Client: The target is a PsbP protein from Mucilaginibacter: MKKIYALVITLLITAGIVNAQDGWVTHKGDNRVSVKFPTDPKELVPGSFIASDKDSIAYIFTIVDFVQVAGIDSVALAPIKATPEFAAQLKTGMNQSLPDVNLEDFSISTWKGFTSYHSTGTDSKKKNYDLFMFIIGNKLYSVSTIIPEGVSTKGREFFSNSIQISN

My starting minibinder is: SLSRAERRVLDRLAENGMRSPFASTFDNDNGIPVTVDYPTFDDDIVTAHLRDVDTGEKETKEVDLS

Backbone model:
Amino acid sequence: MKKIYALVITLLITAGIVNAQDGWVTHKGDNRVSVKFPTDPKELVPGSFIASDKDSIAYIFTIVDFVQVAGIDSVALAPIKATPEFAAQLKTGMNQSLPDVNLEDFSISTWKGFTSYHSTGTDSKKKNYDLFMFIIGNKLYSVSTIIPEGVSTKGREFFSNSIQISN
Amino acid sequence: SLSRAERRVLDRLAENGMRSPFASTFDNDNGIPVTVDYPTFDDDIVTAHLRDVDTGEKETKEVDLS
């Protein structure tokens, strides 16, 4: 009886380790943030990486450096990043780029001590958008998915859970 | 509500850095500032539909995810 319990415990520990999605590829976005993609990602444009899987889920990881693009550092950003006005501008900017997506307002929260933003929406082809963003210093990170109608959300969960913060 | 200074920071971000989680503003191969209007997905081909920030002239960039 005790030998059987030891075997079961060993199998449970091993199964827990194996559930880490060993086929996914680590992508180091910068010195602070990495994510895992289900396949080798491609750079769509500078700072934006994308991959798809066999279920046609799109996985997108983007970094916007506000110093680089607007000359706005973390000191200037700090008083506005957690405001409703900032979150409203995120939605406005997304609607300019995704005009056929019916986005919800971005919710503002704290994730791992960082200001974070989350929205969801659907497009005219009934694809489901999930937009998760967070700010570290002067950078905005986006970890987003586009899921075809009727497809499982497990890939999104693995993608979101793969975010690693260094330092 | 935001202060005047805070509003100016947000307005600068809106003009230059807060367009899409799929892409940011960058210089194309000719050194011209462009932004991503929207991506499109056709099978394994992802197309970035780009726009010249100053003139509005359009171009595309494709990647094959296969």

Where do they meet?

Consultant: The binder's helix lies against a helical patch that includes target I72, I80 and F86. The following loop reaches target T62, M94 and L98, and the binder's strands cover target L44, V45 and I50. All structures and outcomes here are computed, with no experiment behind them. Each trial changes the binder and is compared with the reference, the best design so far.

Client: The first trial is E6Y, F26L, V46L and K61P. In the binder, E6 touches target P79 and I80, F26 target V45 and P46, and V46 target L44 and I50, while K61 hydrogen-bonds to the backbone of target L44. Characterise the outcome.

Consultant: Predicted binding is severely impaired, and no reliable pose emerges. Proline may disrupt the strand at 61, but any of the four could contribute.

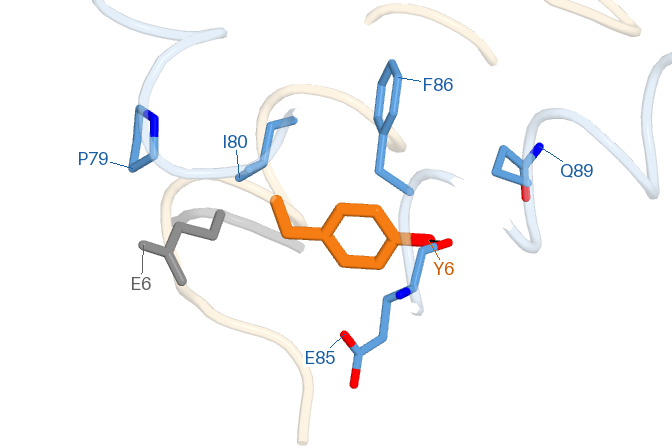
E6Y near target P79, I80 and F86, with the old side chain gray, the new one orange and target residues blue. Dashes in these pictures mark polar contacts in a single prediction; the text counts only contacts that most of the models share.

Client: Next come V9S, A14S, P21T and K61R. V9 meets target I72 and I80, A14 target Q89, P21 target T62 and M94, and K61 target L44. How does affinity change?

Consultant: The prediction leaves it about unchanged. Binder S14 gains a hydrogen bond to target Q89, while the other three only graze the target. Gains and losses may cancel.

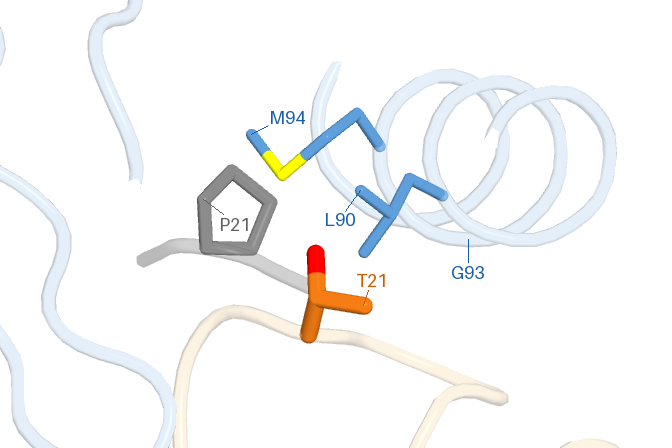
P21T near target L90, G93 and M94, with the old binder overlaid on the new pose.

Client: Binder F22 rests on target I60 and L98, with a backbone hydrogen bond to target S48. Does F22Y push affinity up or down?

Consultant: Neither, the prediction suggests. Tyrosine keeps those contacts, presumably because it keeps the ring. A backbone hydrogen bond to target T62 shifts from binder residue 21 to 22.

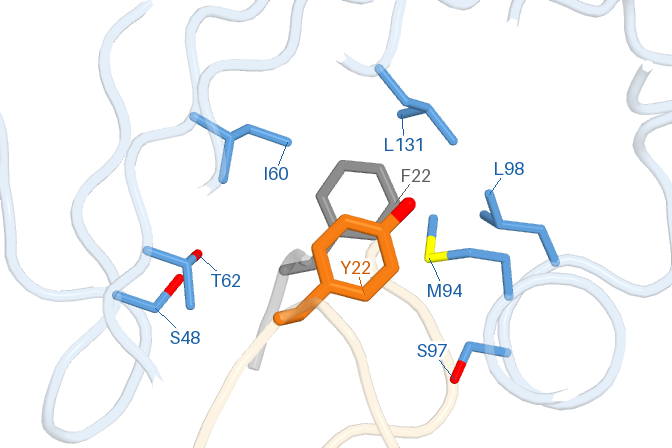
F22Y among target S48, I60, T62 and L98.

Client: Take S1N, E6S, P21Q and P39S. S1 brushes target E85, E6 touches target P79 and I80, P21 meets target T62 and M94, and P39 grazes target L98. Is the complex more or less stable?

Consultant: About equally stable, as modelled. Binder S39 forms a backbone-to-backbone hydrogen bond with target S97, perhaps offsetting the lost bond to target T62 and looser contacts at binder positions 1 and 6.

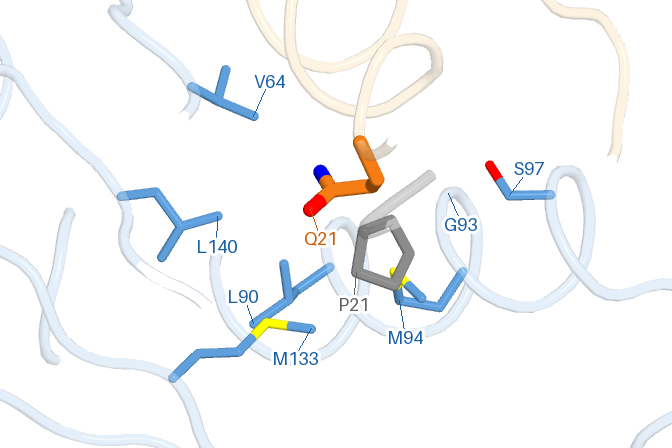
P21Q near target M94, S97 and M133, with the old binder overlaid on the new pose.

Client: Before I order P39V, replacing that strand proline which grazes target L98, does it hurt binding?

Consultant: No, it is predicted to help greatly, and this design becomes the reference. Valine rests against target L44 and pairs its backbone with target S97. Nearby, binder Y38 gains target P99, F41 gains target L98, and D42 forms a salt bridge with target K125. Unlike proline, valine has a backbone NH and suits a strand. Serine makes the S97 bond too, with no net gain in its mixed trial, so valine's hydrophobic contact probably matters as well.

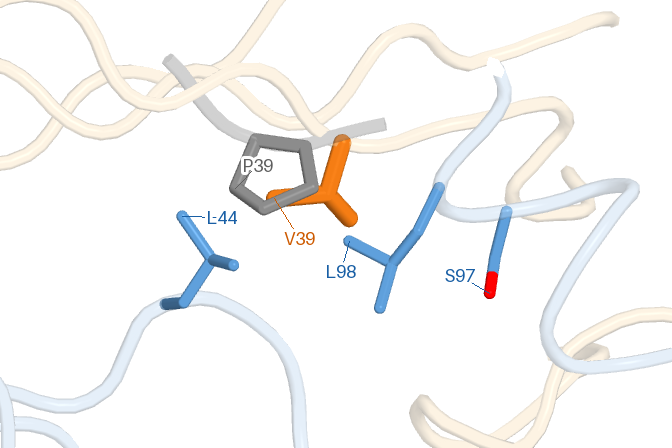
P39V beside target L44, S97 and L98.

Client: Now E6Q, L13I, A48G and K61L. E6 touches target P79 and I80, L13 target F66 and I72, and both A48 and K61 target L44. Do they weaken binding?

Consultant: Yes, in the prediction. Binder I13 keeps its partners and Q6 keeps target I80, but G48 loses contact and L61 gives up the hydrogen bond. A looser hold on target L44 is a plausible cause, though no change is isolated.

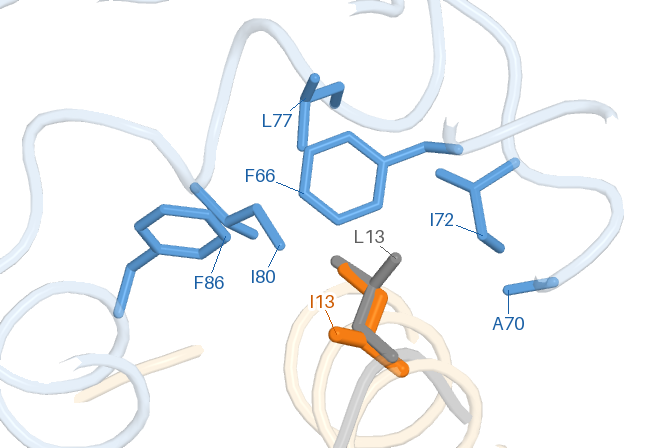
L13I among target F66, I72 and F86.

Client: Binder L50 only skims target V45. Characterise the outcome of L50R.

Consultant: Impaired predicted binding. Arginine finds no lasting partner, binder K61 loses target L44, and binder F22 loses target L98. A long, charged side chain may unsettle the sheet beside this hydrophobic surface.

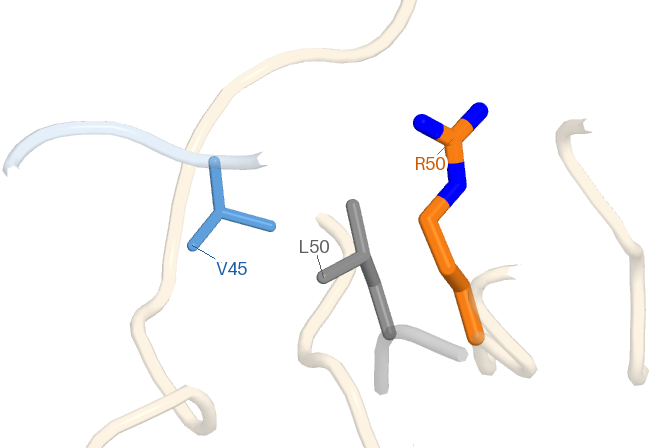
L50R near target V45.

Client: How does E6D change affinity, given that E6 lies on target P79 and I80?

Consultant: It probably leaves it unchanged. Aspartate keeps both contacts and the charge, so the extra length seems unnecessary. The reference retains glutamate.

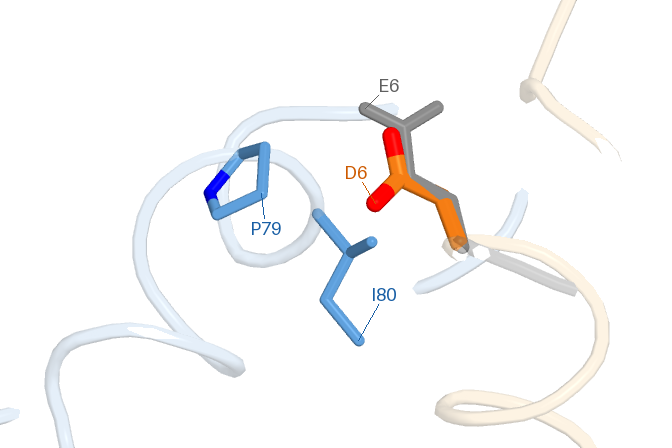
E6D beside target P79 and I80.

Client: Consider E6P, L10M, R12Q and L65I. E6 touches target P79 and I80, and L10 target I80, E85, F86 and Q89. R12 meets target A70 and I72, and L65 target I50, A51 and S52. Up or down?

Consultant: Predicted affinity goes down. Binder P6 makes only faint contact and M10 loses target E85, although Q12 bonds to the backbone of target A70 and I65 keeps its partners. Proline may disturb the helix, but its share is uncertain.

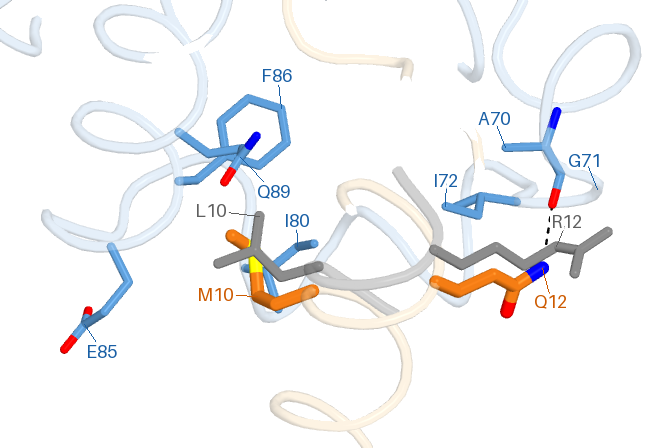
L10M and R12Q near target A70, I72, I80 and F86.

Client: Suppose S1D, R12P, L13P and K61M go in. S1 brushes target E85, R12 meets target A70 and I72, L13 target F66 and I72, and K61 target L44. More or less stable?

Consultant: Much less stable, by prediction. Binder positions 1, 12 and 13 have no lasting contact, and M61 loses the hydrogen bond. Adjacent prolines probably break the helix where it meets the target.

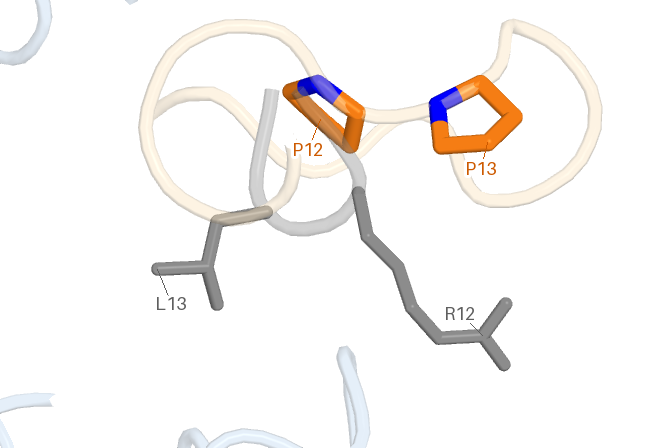
L13P and R12P, with the old binder overlaid on the new pose and no target residue close enough to draw.

Client: Binder V36 sits against target V45. Before I order V36Y, does it hurt?

Consultant: Yes, predicted binding suffers. Tyrosine still touches target V45, but binder F22 loses target L98. The larger ring may nudge the neighbouring loop out of place.

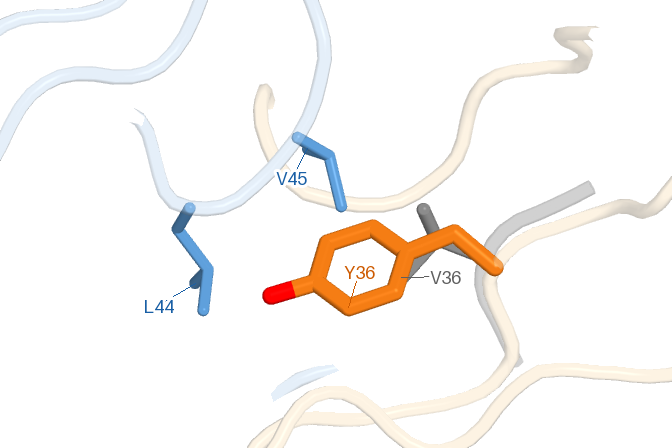
V36Y beside target L44 and V45.

Client: Next are L13A, L50F, V63A and D64E. L13 meets target F66 and I72, L50 skims target V45, V63 touches target K42 and L44, and D64 has a backbone hydrogen bond to target K42. Do they weaken binding?

Consultant: Yes, they are predicted to. Binder F50 settles on target V45 and E64 keeps the bond, but A13 loses target I72 and A63 hardly reaches the surface. Trimming two hydrophobic side chains probably outweighs the added contact.

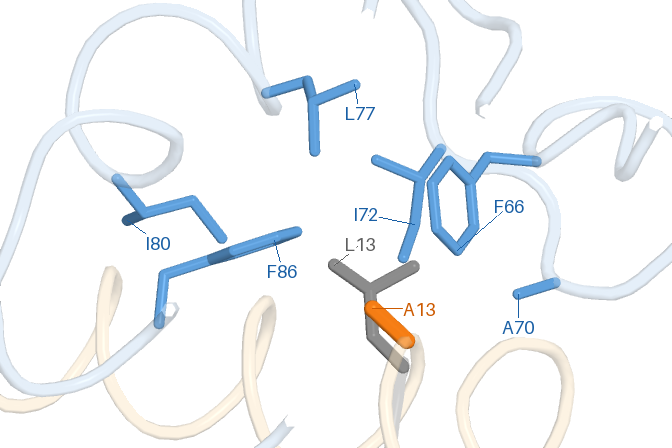
L13A near target F66, I72 and F86.

Client: Binder T25 has no lasting contact with the target. Characterise T25I.

Consultant: Essentially unchanged predicted binding. Isoleucine finds no partner either, so its hydrophobic bulk apparently goes unused.

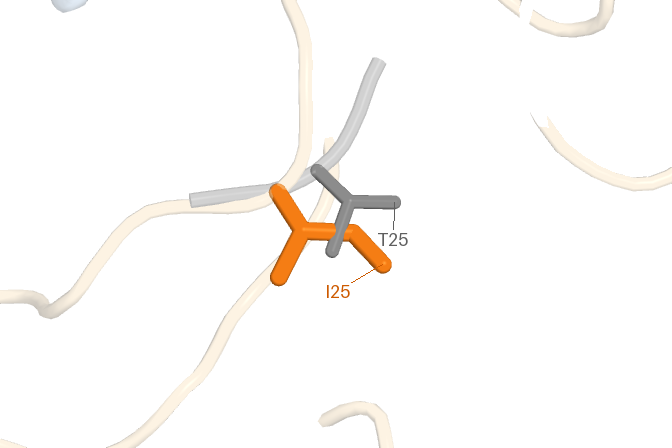
T25I, with no target residue close enough to draw.

Client: How do E6D, N16P, R19A and P33L change affinity? E6 touches target P79 and I80, N16 rests on target A70, R19 skims target G93 and Q96, and P33 makes no lasting contact.

Consultant: They raise predicted affinity, and all four enter the reference. Binder A19 nestles against target Q89 and L90, P16 grazes target Q96, D6 keeps its partners and L33 has none. Binder L13 gains target F86, and M18 gains target A70. Proline and alanine may reseat the loop after the helix. E6D alone looks neutral, but the credit cannot be divided further.

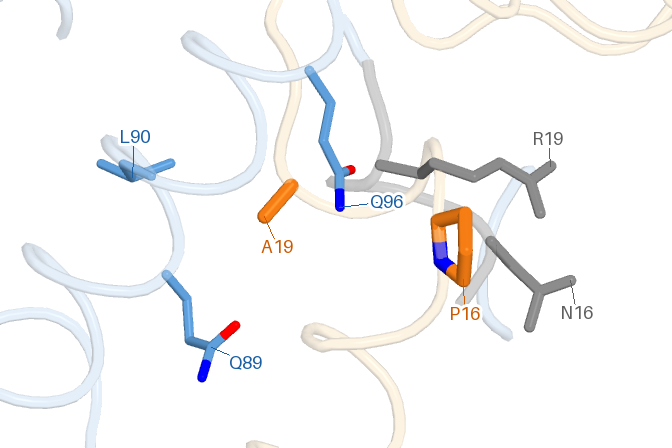
R19A and N16P near target Q89, L90 and Q96, with the old binder overlaid on the new pose.

Client: Binder A48 lies on target L44. Does A48Y push affinity up or down?

Consultant: Far down, in the prediction. Tyrosine adds target V45, but binder P21 loses its hydrogen bond to target T62, and binder A23 loses target V64. The ring probably takes too much room and displaces the loop.

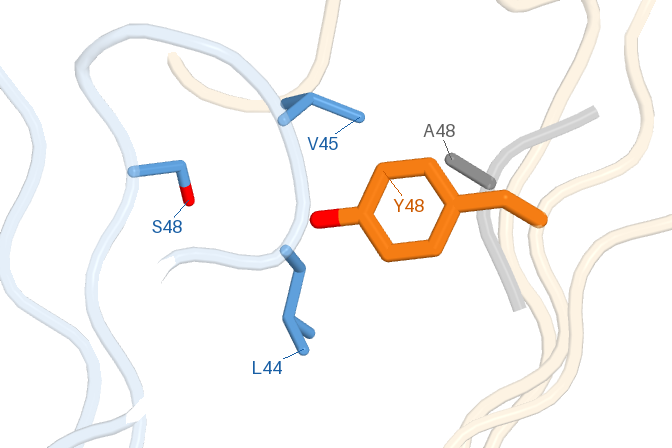
A48Y beside target L44, V45 and S48.

Client: Binder A19 touches target Q89 and L90. With A19T, is the complex more or less stable?

Consultant: About equally stable, as computed. Threonine keeps both and adds hydrogen bonds to target Q89, while binder S20 and P21 lose target G93 and M133, respectively. The exchange appears even, and alanine stays.

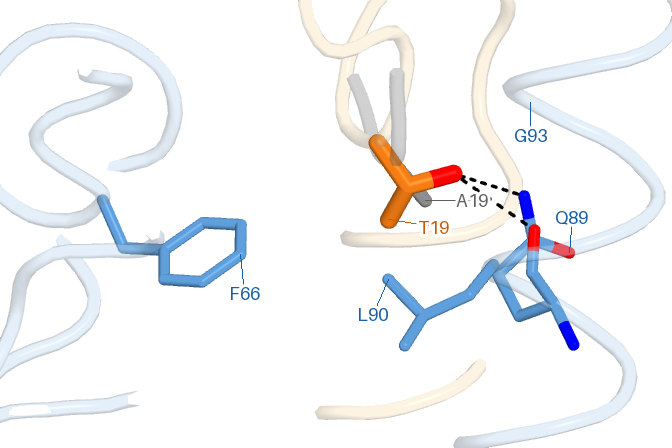
A19T near target Q89, L90 and G93.

Client: Binder L65 covers target I50, A51 and S52. Before I order L65V, does it hurt?

Consultant: No, it is predicted to be essentially neutral. Valine touches target K42, I50 and A51 and makes backbone hydrogen bonds with target S52. A smaller hydrophobic residue seems sufficient, though leucine stays.

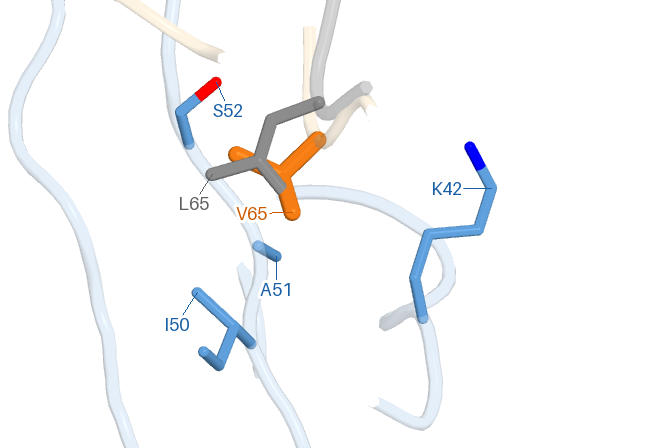
L65V beside target K42, I50, A51 and S52.

Client: Binder F22 now rests on target I60, T62 and L98. Does F22H weaken binding?

Consultant: Yes, the predicted loss is large. Histidine leaves all three for target S97, and binder P21 loses its bond to target T62. Since tyrosine is tolerated, this pocket probably needs a larger, less polar ring than histidine's.

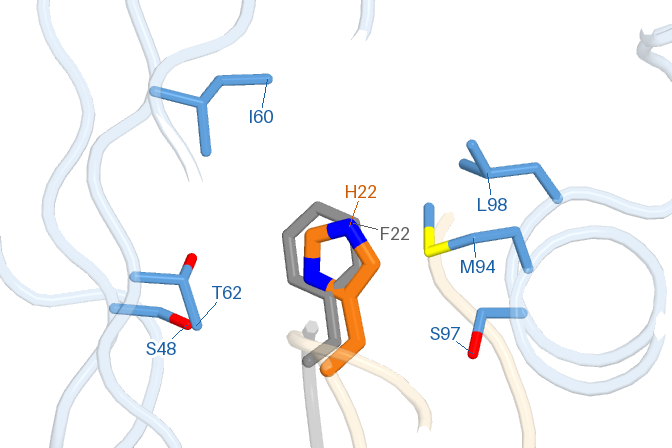
F22H near target I60, T62, S97 and L98.

Client: Take A19I, F22Y, A48L and S66H. A19 touches target Q89 and L90, F22 target I60, T62 and L98, and A48 target L44, while S66 grazes target K42. Characterise the outcome.

Consultant: Impaired predicted binding, despite new contacts. Binder I19 adds target F66 and F86, Y22 adds target M94 and S97, L48 adds target V45, and H66 bonds to the backbone of target D53. Yet the loop loses its hold on target T62 and V64, as with A48Y. That makes bulk at binder position 48 a suspect, without proving it.

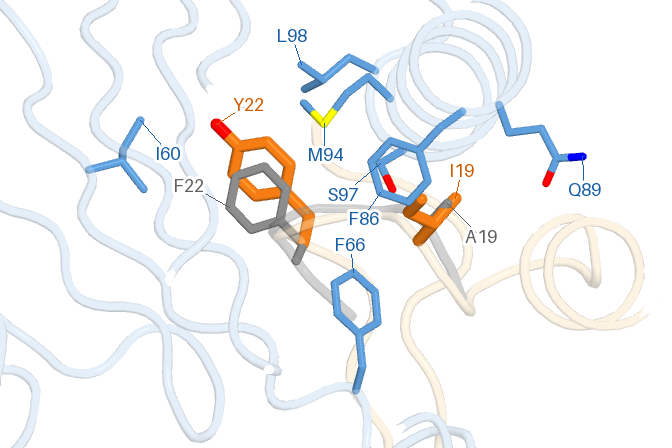
F22Y and A19I near target I60, F66, F86 and L98.

Client: Which design comes out best?

Consultant: The one carrying P39V plus E6D, N16P, R19A and P33L, predicted to bind far better than the start through a confidently modelled interface: SLSRADRRVLDRLAEPGMASPFASTFDNDNGILVTVDYVTFDDDIVTAHLRDVDTGEKETKEVDLS

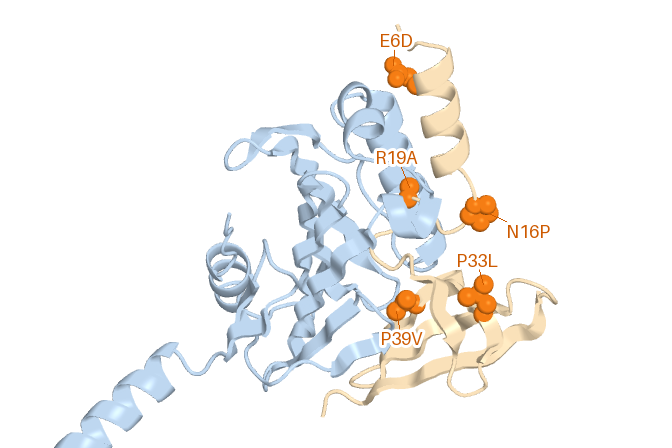
The whole final complex, with the target pale blue, the binder pale orange and side chains that differ from the start as orange spheres.

Client: What does this target want from a binder?

Consultant: The predictions favor an unbroken helix with hydrophobic residues at binder positions 9, 10 and 13, facing target F66, I72, I80 and F86. In the loop, they favor alanine or threonine at 19 and phenylalanine or tyrosine at 22, against target I60 and L98.

On the strands, the clearest predicted gain is valine at 39, touching target L44 and pairing with target S97. Binder F41, V46, A48, V63 and a leucine or valine at 65 cover the hydrophobic surface around target L44 and I50, while binder D42 and K61 supply polar links to target K125 and the L44 backbone.

They disfavor histidine at 22, arginine at 50, bulk at 36 or 48 and, less certainly, proline within the helix or at 61. Extra contacts bring no predicted benefit when they cost the loop its hold on the target.